# A nanobody against ribosomal protein L22

The target is eukaryotic 60S ribosomal protein L22.

Target sequence: MVSTATKTRPAAKAGKGKTQKSTQKYIINASQPTNDKIFDPAAFATFLQSRIKVDGRTGNLGDNITVTDLKDGKIEVVSHQEFSGRYLKYLTKKFLKKQQLRDWLRVVSTSKGVYELRFYNVVGEGDEEDDE

Starting nanobody, numbered sequentially along the chain: QVQLQESGGGLVQPGGSLRLSCAASGSNILVPVMGWYRQAPGKQREQVATISRPGSTDYADSVKGRFTISRDNAKNTVYLQMNSLKPEDTAVYYCNAFIITRGIRRPDSWGQGTQVTVSS

Co-folded model of the target and the binder:
Amino acid sequence: MVSTATKTRPAAKAGKGKTQKSTQKYIINASQPTNDKIFDPAAFATFLQSRIKVDGRTGNLGDNITVTDLKDGKIEVVSHQEFSGRYLKYLTKKFLKKQQLRDWLRVVSTSKGVYELRFYNVVGEGDEEDDE
Amino acid sequence: QVQLQESGGGLVQPGGSLRLSCAASGSNILVPVMGWYRQAPGKQREQVATISRPGSTDYADSVKGRFTISRDNAKNTVYLQMNSLKPEDTAVYYCNAFIITRGIRRPDSWGQGTQVTVSS
Repeated sequence: MVSTATKTRPAAKAGKGKTQKSTQKYIINASQPTNDKIFDPAAFATFLQSRIKVDGRTGNLGDNITVTDLKDGKIEVVSHQEFSGRYLKYLTKKFLKKQQLRDWLRVVSTSKGVYELRFYNVVGEGDEEDDE
Repeated sequence: QVQLQESGGGLVQPGGSLRLSCAASGSNILVPVMGWYRQAPGKQREQVATISRPGSTDYADSVKGRFTISRDNAKNTVYLQMNSLKPEDTAVYYCNAFIITRGIRRPDSWGQGTQVTVSS
């Protein structure tokens, strides 16, 4: 009988020949509301860790998505899979609503992959002020 | 404008307990920090405990382990659970809150005070 398997274990296990989705890095800058004592970056990081869905399930981050509290009021999200900035912005707004801060803070894109929590009564509500 | 309404003071025996409450009322307010201060006759007002909106607390050394501060952000209400009360805790207790209205920080607000008396 032929002992040759069509599936080779070393090639499948190596995985290094497969195209990996590029690493995406996001920053949520909550330094101002943290300094104002209304926002807890550690609680936000924990919320993201528990609420980000991978394959339709929460609490399933594995090695693919890492959420880090940078300790200066900024939260870093590093993803090795598909993870959009819009999804991160959505989750951030949900956290703000849970904390009853949604009437006070906006999530503003300041550059590619970087978001900031700003008070509404700060001028210049860009395109991001309308979330509905 | 913004008003602080205190309750829960009274007379209690040494070793007893009291729970103080303070609600900040007003429309469209955000209260980053709430706390309790106390003043005994002839003494300066001193901080007892403060709590930030996320829950970070600070206590005077004289009350650590006996008093617990907490808050309900939906009600803008701060609580002080005072256990193992001593005669030295006798004072008028004042609620204090830092308030933001429509994004403008306002001067500290103070309650009218509530008397706590621990009789020996």

Every structure and effect on binding described here comes from computation, not from experiment.

## Step 1

Q: What does the swap R53V, in the binder's CDR2, do to the starting design?

A: The modelled interaction gets much weaker. R53 lies against target I38 and L101, makes a backbone-to-backbone hydrogen bond with K37, and hydrogen-bonds to the backbone of Q99. With valine, the binder cannot be placed reliably. A short, branched side chain probably lacks the reach for this site. The starting sequence remains the working design.

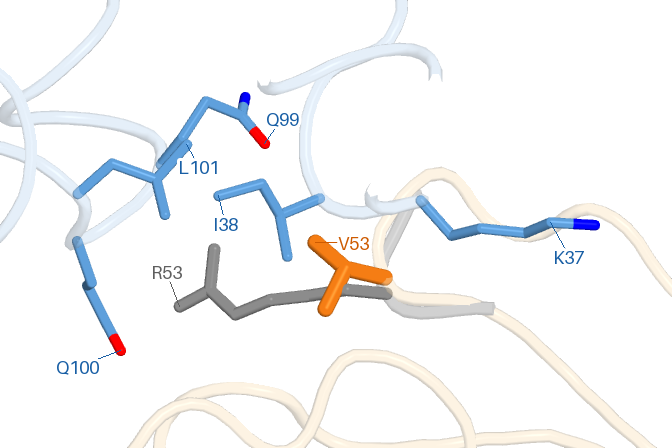
R53V, overlaid on the earlier pose near target K37, I38, Q99 and L101, with the old side chain gray, the new one orange and target residues blue. The close-ups each come from a single predicted structure, whose polar contacts are dashed; the text follows the consensus of the predictions, so the two can differ.

## Step 2

Q: How does the binder fare with P54E in CDR2 and G103F in CDR3?

A: Its modelled interaction is far weaker, and both swaps are dropped. P54 rests against target K37, I38, F39 and D40, whereas glutamate only grazes K37, I38, F39 and Q99. Binder R53 also loses I38. There are gains: binder F103 meets target V122, L30 reaches L101, and F98 reaches D36. Losing the proline's close fit, and placing an acid near target D40, may outweigh them, though the swaps are not tested separately.

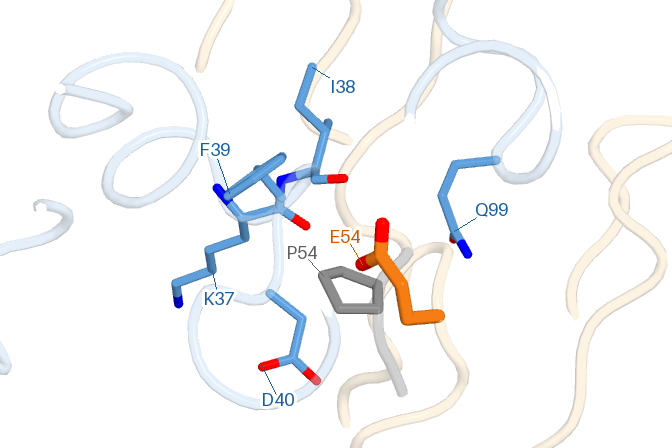
P54E beside target K37, I38, F39, D40 and Q99.

## Step 3

Q: What follows from putting aromatic rings into CDR1 with I29F and L30Y?

A: The pair greatly weakens the modelled interaction and is discarded. Binder I29 only brushes target W104, but L30 sits in a hydrophobic patch formed by target I38, W104 and F119. The rings may disturb that fit or reshape the loop. The variant has no dependable predicted pose in which to check either idea.

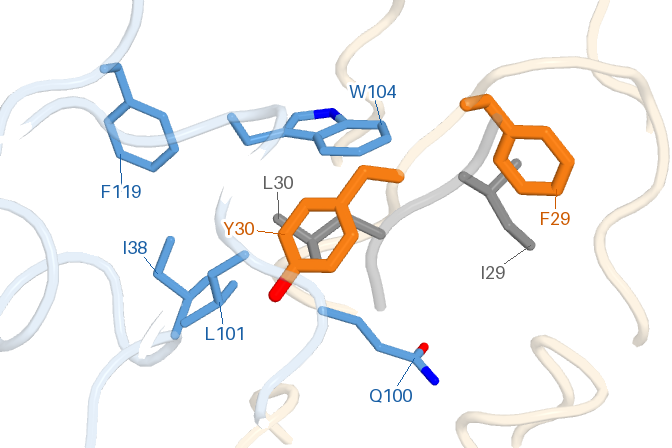
L30Y and I29F near target I38, L101, W104 and F119.

## Step 4

Q: What happens when R53A trims the binder's arginine to a methyl group?

A: The modelled interaction becomes much weaker, so arginine stays. As with valine, the binder's position turns uncertain. Alanine is unlikely to crowd anything, which suggests that the problem is the missing side-chain contact with target I38, L101 and Q99.

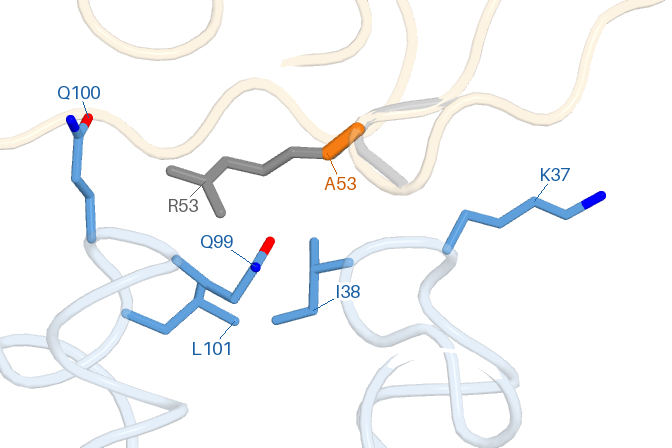
R53A, overlaid on the earlier pose, with target K37, I38, Q99 and L101.

## Step 5

Q: What is the effect of L30P in CDR1 together with I100V in CDR3?

A: The result is a far weaker modelled interaction, and neither swap is kept. No trustworthy pose emerges. Binder I100 only skims target W104 and F119, so L30 is the likelier source of the loss. Proline would give up leucine's reach into the hydrophobic patch and also constrain the loop's backbone.

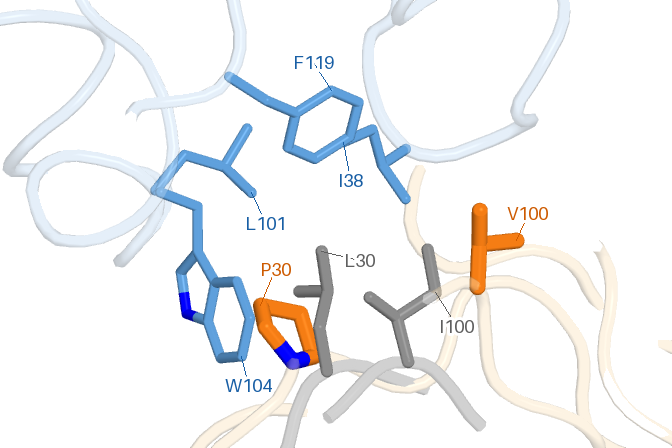
L30P and I100V, overlaid on the earlier pose, near target I38, L101, W104 and F119.

## Step 6

Q: How does R53N, which gives the binder a neutral polar side chain, compare?

A: It makes the modelled interaction much weaker and is set aside. Again the binder finds no reliable placement. Asparagine can form hydrogen bonds, but it is probably too short and polar to cover target I38 and L101 while reaching the backbone of Q99.

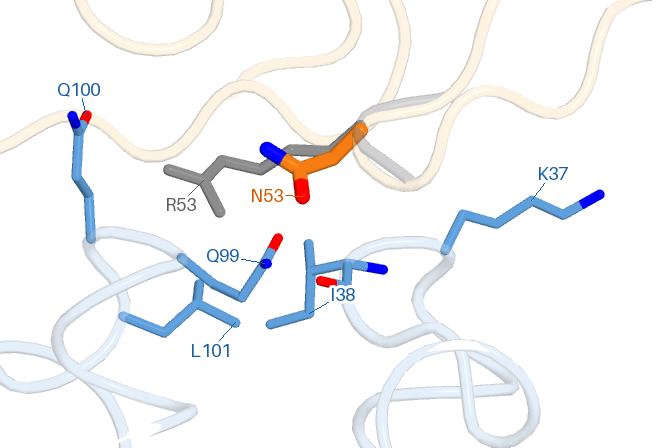
R53N, overlaid on the earlier pose, beside target K37, I38, Q99 and L101.

## Step 7

Q: What comes of combining R53Y in CDR2 with I104L in CDR3?

A: The modelled interaction gets stronger, and this variant becomes the working design. Y53 keeps the arginine's contacts with target K37, I38, L101 and Q99, and adds a hydrogen bond to the backbone of Q100. Tyrosine offers a broad ring for hydrophobic contact and a polar tip, so a positive charge appears unnecessary.

Binder position 104 has no steady contact before or after the swap. Nearby, however, binder R102 now hydrogen-bonds to the backbone of target D103 and leans on W104. Either swap, or both, could account for the gain.

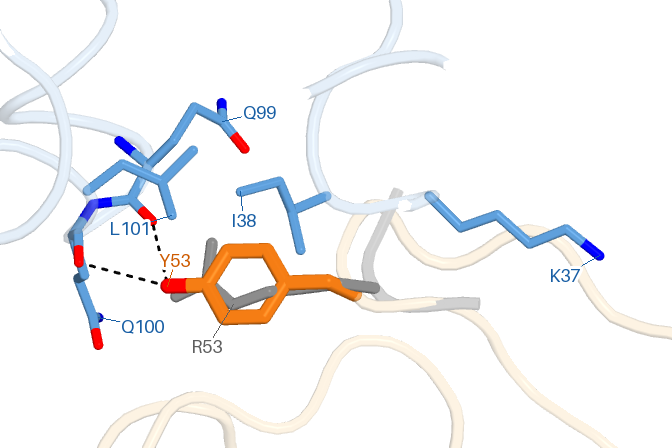
R53Y among target K37, I38, Q99, Q100 and L101.

## Step 8

Q: What does F98E, near the base of the binder's CDR3, do to the working design?

A: It strengthens the modelled interaction and is carried forward. Neither the phenylalanine nor the glutamate touches the target steadily, so direct contacts do not explain the improvement.

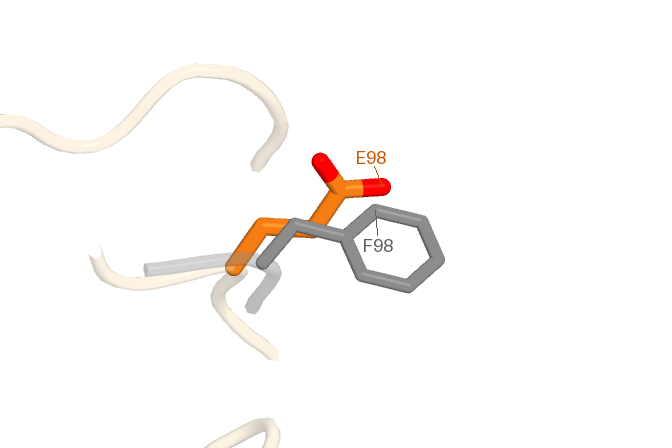
F98E, with no target residue close enough to be drawn.

## Step 9

Q: How does the working design respond to Y53R and P54G in CDR2?

A: The modelled interaction weakens sharply, so Y53 and P54 stay. Arginine still contacts target I38, L101, Q99 and Q100, but the backbone-to-backbone bond with K37 disappears. Glycine gives up the proline's fit along target K37 to D40 and makes only glancing contact with D40 and Q99. A new salt bridge from binder E98 to target K37 does not compensate.

Arginine makes that backbone bond in the starting design, where proline follows it. This suggests that the rigid proline helps hold its neighbour in place.

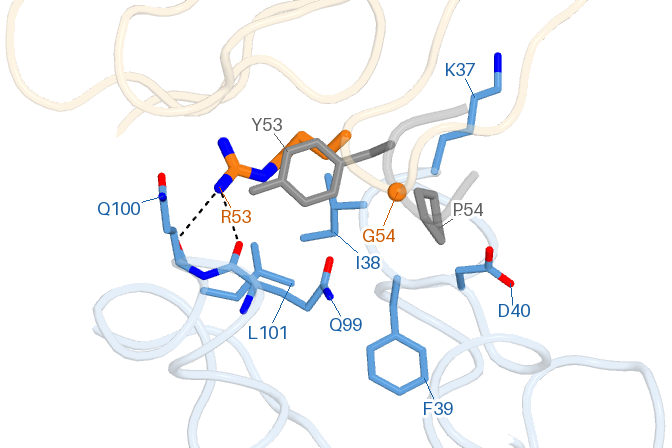
Y53R and P54G with target K37, I38, F39, D40, Q99 and L101.

## Step 10

Q: What results from L30G in CDR1 paired with R102Y in CDR3?

A: A much weaker modelled interaction results, and the working design is unchanged. In that design, binder L30 contacts target I38 and W104, while R102 lies against V122. The variant cannot be positioned with confidence. Glycine removes the hydrophobic side chain altogether, a plausible cause, although the tyrosine may contribute.

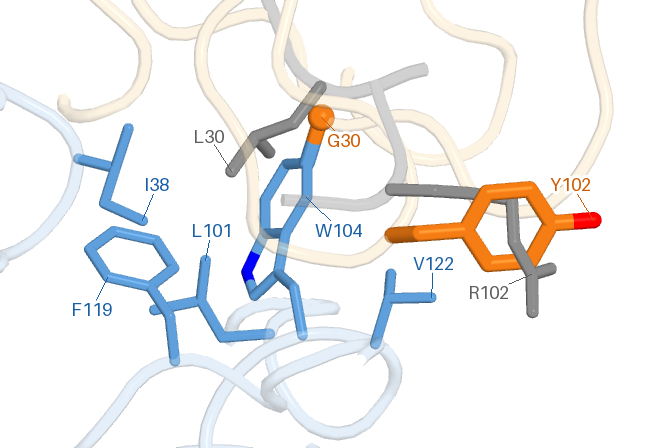
L30G and R102Y near target I38, L101, W104, F119 and V122.

## Step 11

Q: What do the small swaps V31I in CDR1 and G103S in CDR3 do?

A: Together they make the modelled interaction stronger, and both join the working design. Binder position 31 still has no steady contact, and S103 merely brushes target V122. The clearer changes are in their neighbours: binder L30 gains target L101, P32 gains K37, and I100 gains D36. The swaps may settle the loops into a closer fit, but their separate shares are unknown.

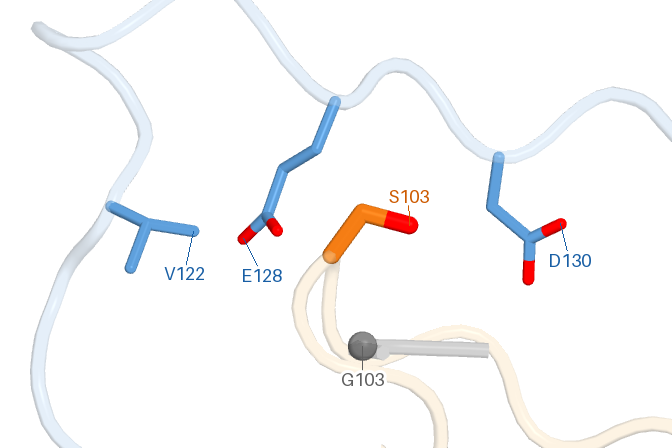
G103S near target V122, E128 and D130.

## Step 12

Q: How does P54Q in CDR2 perform alongside L104I in CDR3?

A: The modelled interaction is much weaker, and the pair is rejected. Glutamine retains target I38, F39 and D40 but loses K37. Binder L104, which by now rests on target F119, loses that contact on becoming isoleucine. Both losses may matter. Leucine and isoleucine are the same size but branch at different points, so shape may decide which reaches the ring.

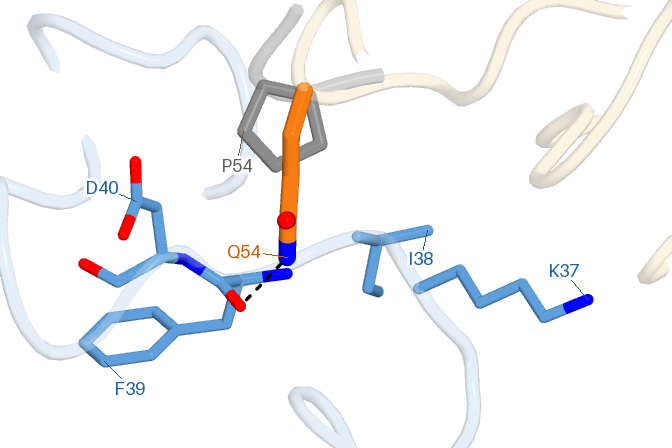
P54Q beside target K37, I38, F39 and D40.

## Step 13

Q: What is the outcome of I29S in CDR1 with R102K in CDR3?

A: The modelled interaction stays about the same, and the working design stands. Serine grazes target W104 just as isoleucine does. Lysine, like arginine, lies against W104 and hydrogen-bonds to the backbone of target D103. Binder position 29 therefore seems permissive, while either long, basic side chain appears to serve at 102.

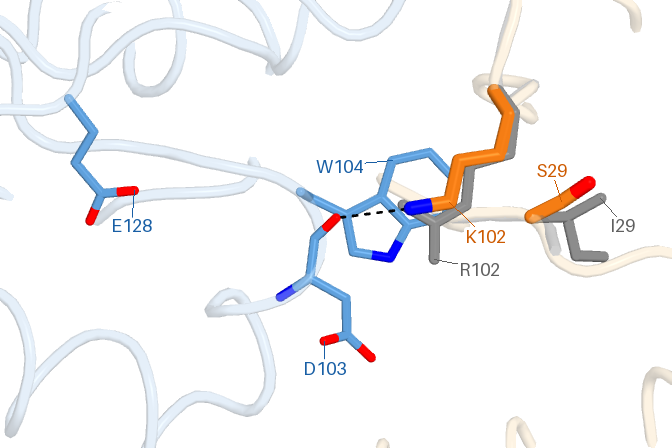
R102K and I29S with target D103, W104 and E128.

## Step 14

Q: What happens with Y53H in CDR2 and R102Q in CDR3?

A: The modelled interaction gets weaker, so neither swap is adopted. Histidine keeps the backbone bond with target K37 and the contacts with I38 and L101, but loses the hydrogen bond to Q99. Glutamine keeps target W104 but loses the bond to D103. Binder I100 also parts from target D36. Both new side chains are shorter, and probably cover the nonpolar surface without reaching the backbone beyond it.

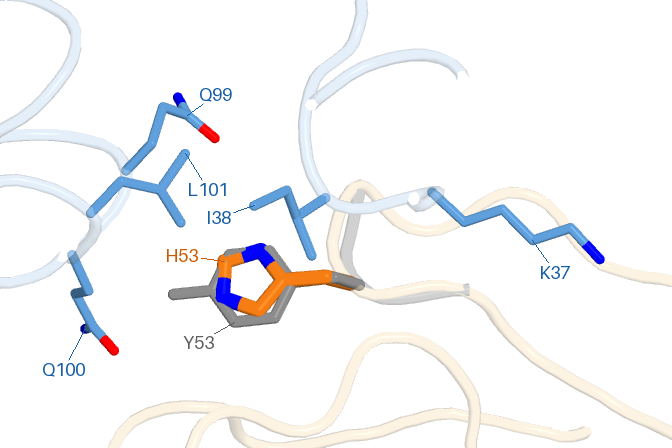
Y53H near target K37, I38, Q99, Q100 and L101.

## Step 15

Q: Where do L30F in CDR1 and R105Y in CDR3 leave the design?

A: They leave it with a weaker modelled interaction and are not retained. F30 touches the same target residues as leucine: I38, L101 and W104. Binder position 105 has no steady contact in either form. Elsewhere, binder P32 loses target K37 and I100 loses D36. The bulkier ring may nudge the binder out of place, or the lost positive charge may matter near acidic D36.

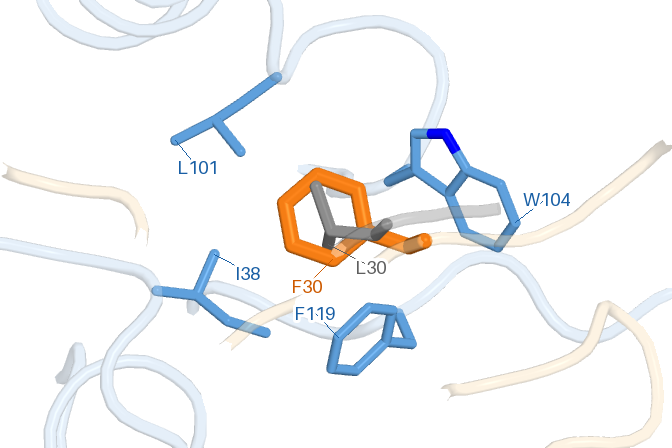
L30F beside target I38, L101, W104 and F119.

## Step 16

Q: What is the effect of S52P in CDR2 combined with L104A in CDR3?

A: The modelled interaction becomes far weaker, and the working design keeps S52 and L104. Proline, like serine, only skims target K37, while alanine loses the leucine's contact with target F119. The salt bridge to target D36 shifts from binder R106 to R105, hinting at a rearranged CDR3. As in step 12, losing F119 accompanies a large decline, though the proline could also strain CDR2.

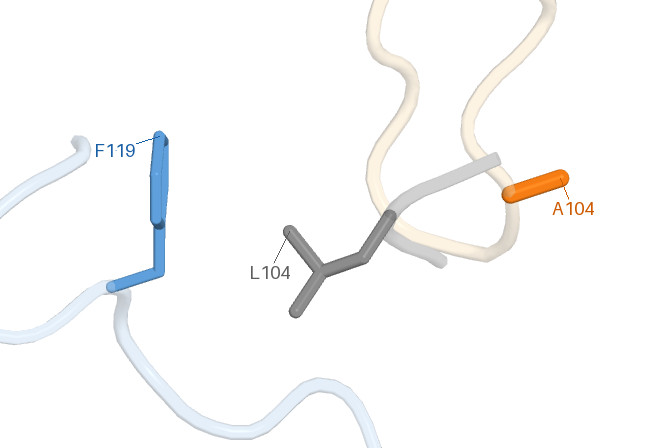
L104A near target F119.

## Step 17

Q: How does the binder fare with an acid in CDR2, through Y53E alone?

A: Its modelled interaction gets much weaker, so tyrosine stays. Glutamate preserves the backbone-to-backbone bond with target K37 but loses I38, L101 and the hydrogen bond to Q99. The backbone bond alone is evidently not enough. A carboxylate is a poor partner for hydrophobic side chains and cannot ordinarily donate a hydrogen bond to a backbone carbonyl.

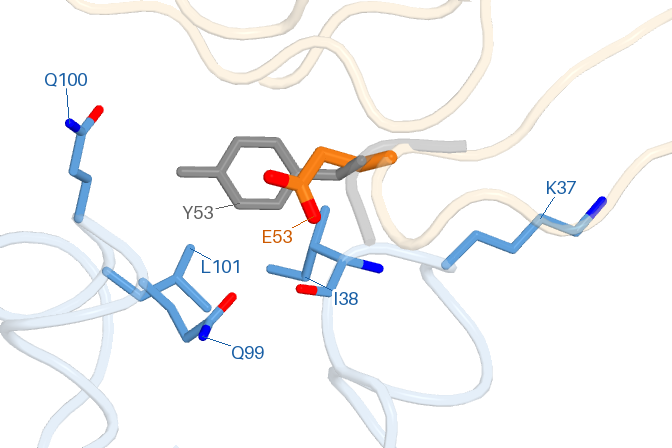
Y53E with target K37, I38, Q99, Q100 and L101.

## Step 18

Q: What do S52Y in CDR2 and R105H in CDR3 bring?

A: The modelled interaction is essentially unchanged, and the swaps are not carried forward. Y52 lies against target K37, which serine only grazes, and binder E98 gains a salt bridge to that lysine. Binder position 105 still makes no steady contact. The added contacts bring no clear predicted benefit, and the structure does not show why.

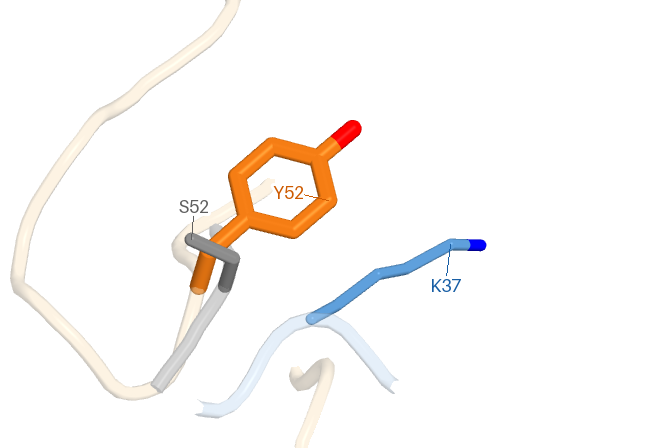
S52Y beside target K37.

## The final design

The best design is the one from step 11, carrying V31I, R53Y, F98E, G103S and I104L. Its modelled interaction is far stronger than that of the starting nanobody, and its interface is predicted with confidence.

Final sequence: QVQLQESGGGLVQPGGSLRLSCAASGSNILIPVMGWYRQAPGKQREQVATISYPGSTDYADSVKGRFTISRDNAKNTVYLQMNSLKPEDTAVYYCNAEIITRSLRRPDSWGQGTQVTVSS

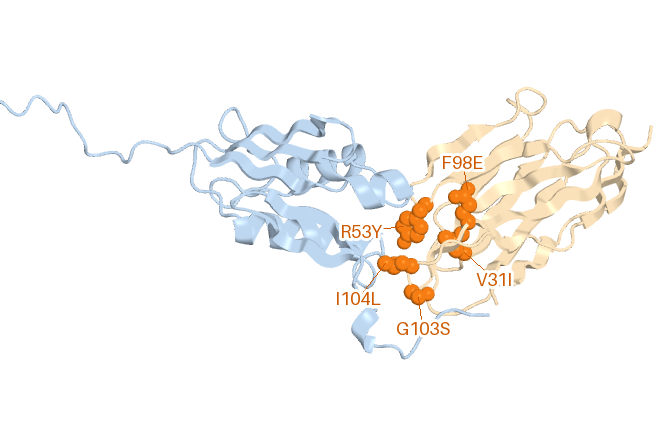
The whole final complex, with the target pale blue, the binder pale orange and the side chains that differ from the start as orange spheres.

## What this target wants from a binder

In CDR2, the predictions favor a long side chain at binder position 53 that covers target I38 and L101 and hydrogen-bonds to the backbone of Q99, while its own backbone pairs with K37. Tyrosine appears in the best design, and arginine also makes these contacts. Valine, alanine, asparagine and glutamate each weaken the modelled interaction greatly. Proline is favored at 54, against target K37 to D40. Every variant replacing it fares far worse, though each also carries another swap.

In CDR1, the predictions favor leucine at 30, against target I38, L101 and W104. Paired swaps that put glycine, proline or an aromatic ring there all lose ground. Binder P32 and V33 add contact around target K37.

In CDR3, the favored arrangement has arginine or lysine at 102 for target W104 and the D103 backbone, and leucine at 104 for F119, rather than isoleucine or alanine. Binder I100 contacts target D36 and F119, and R106 forms a salt bridge with D36. E98, I31 and S103 accompany predicted gains with little or no direct contact, while positions 29, 52 and 105 tolerate at least some change.

Overall, the predictions favor close hydrophobic contact joined to hydrogen bonds with the target's backbone, and disfavor short or acidic side chains at the core CDR2 positions.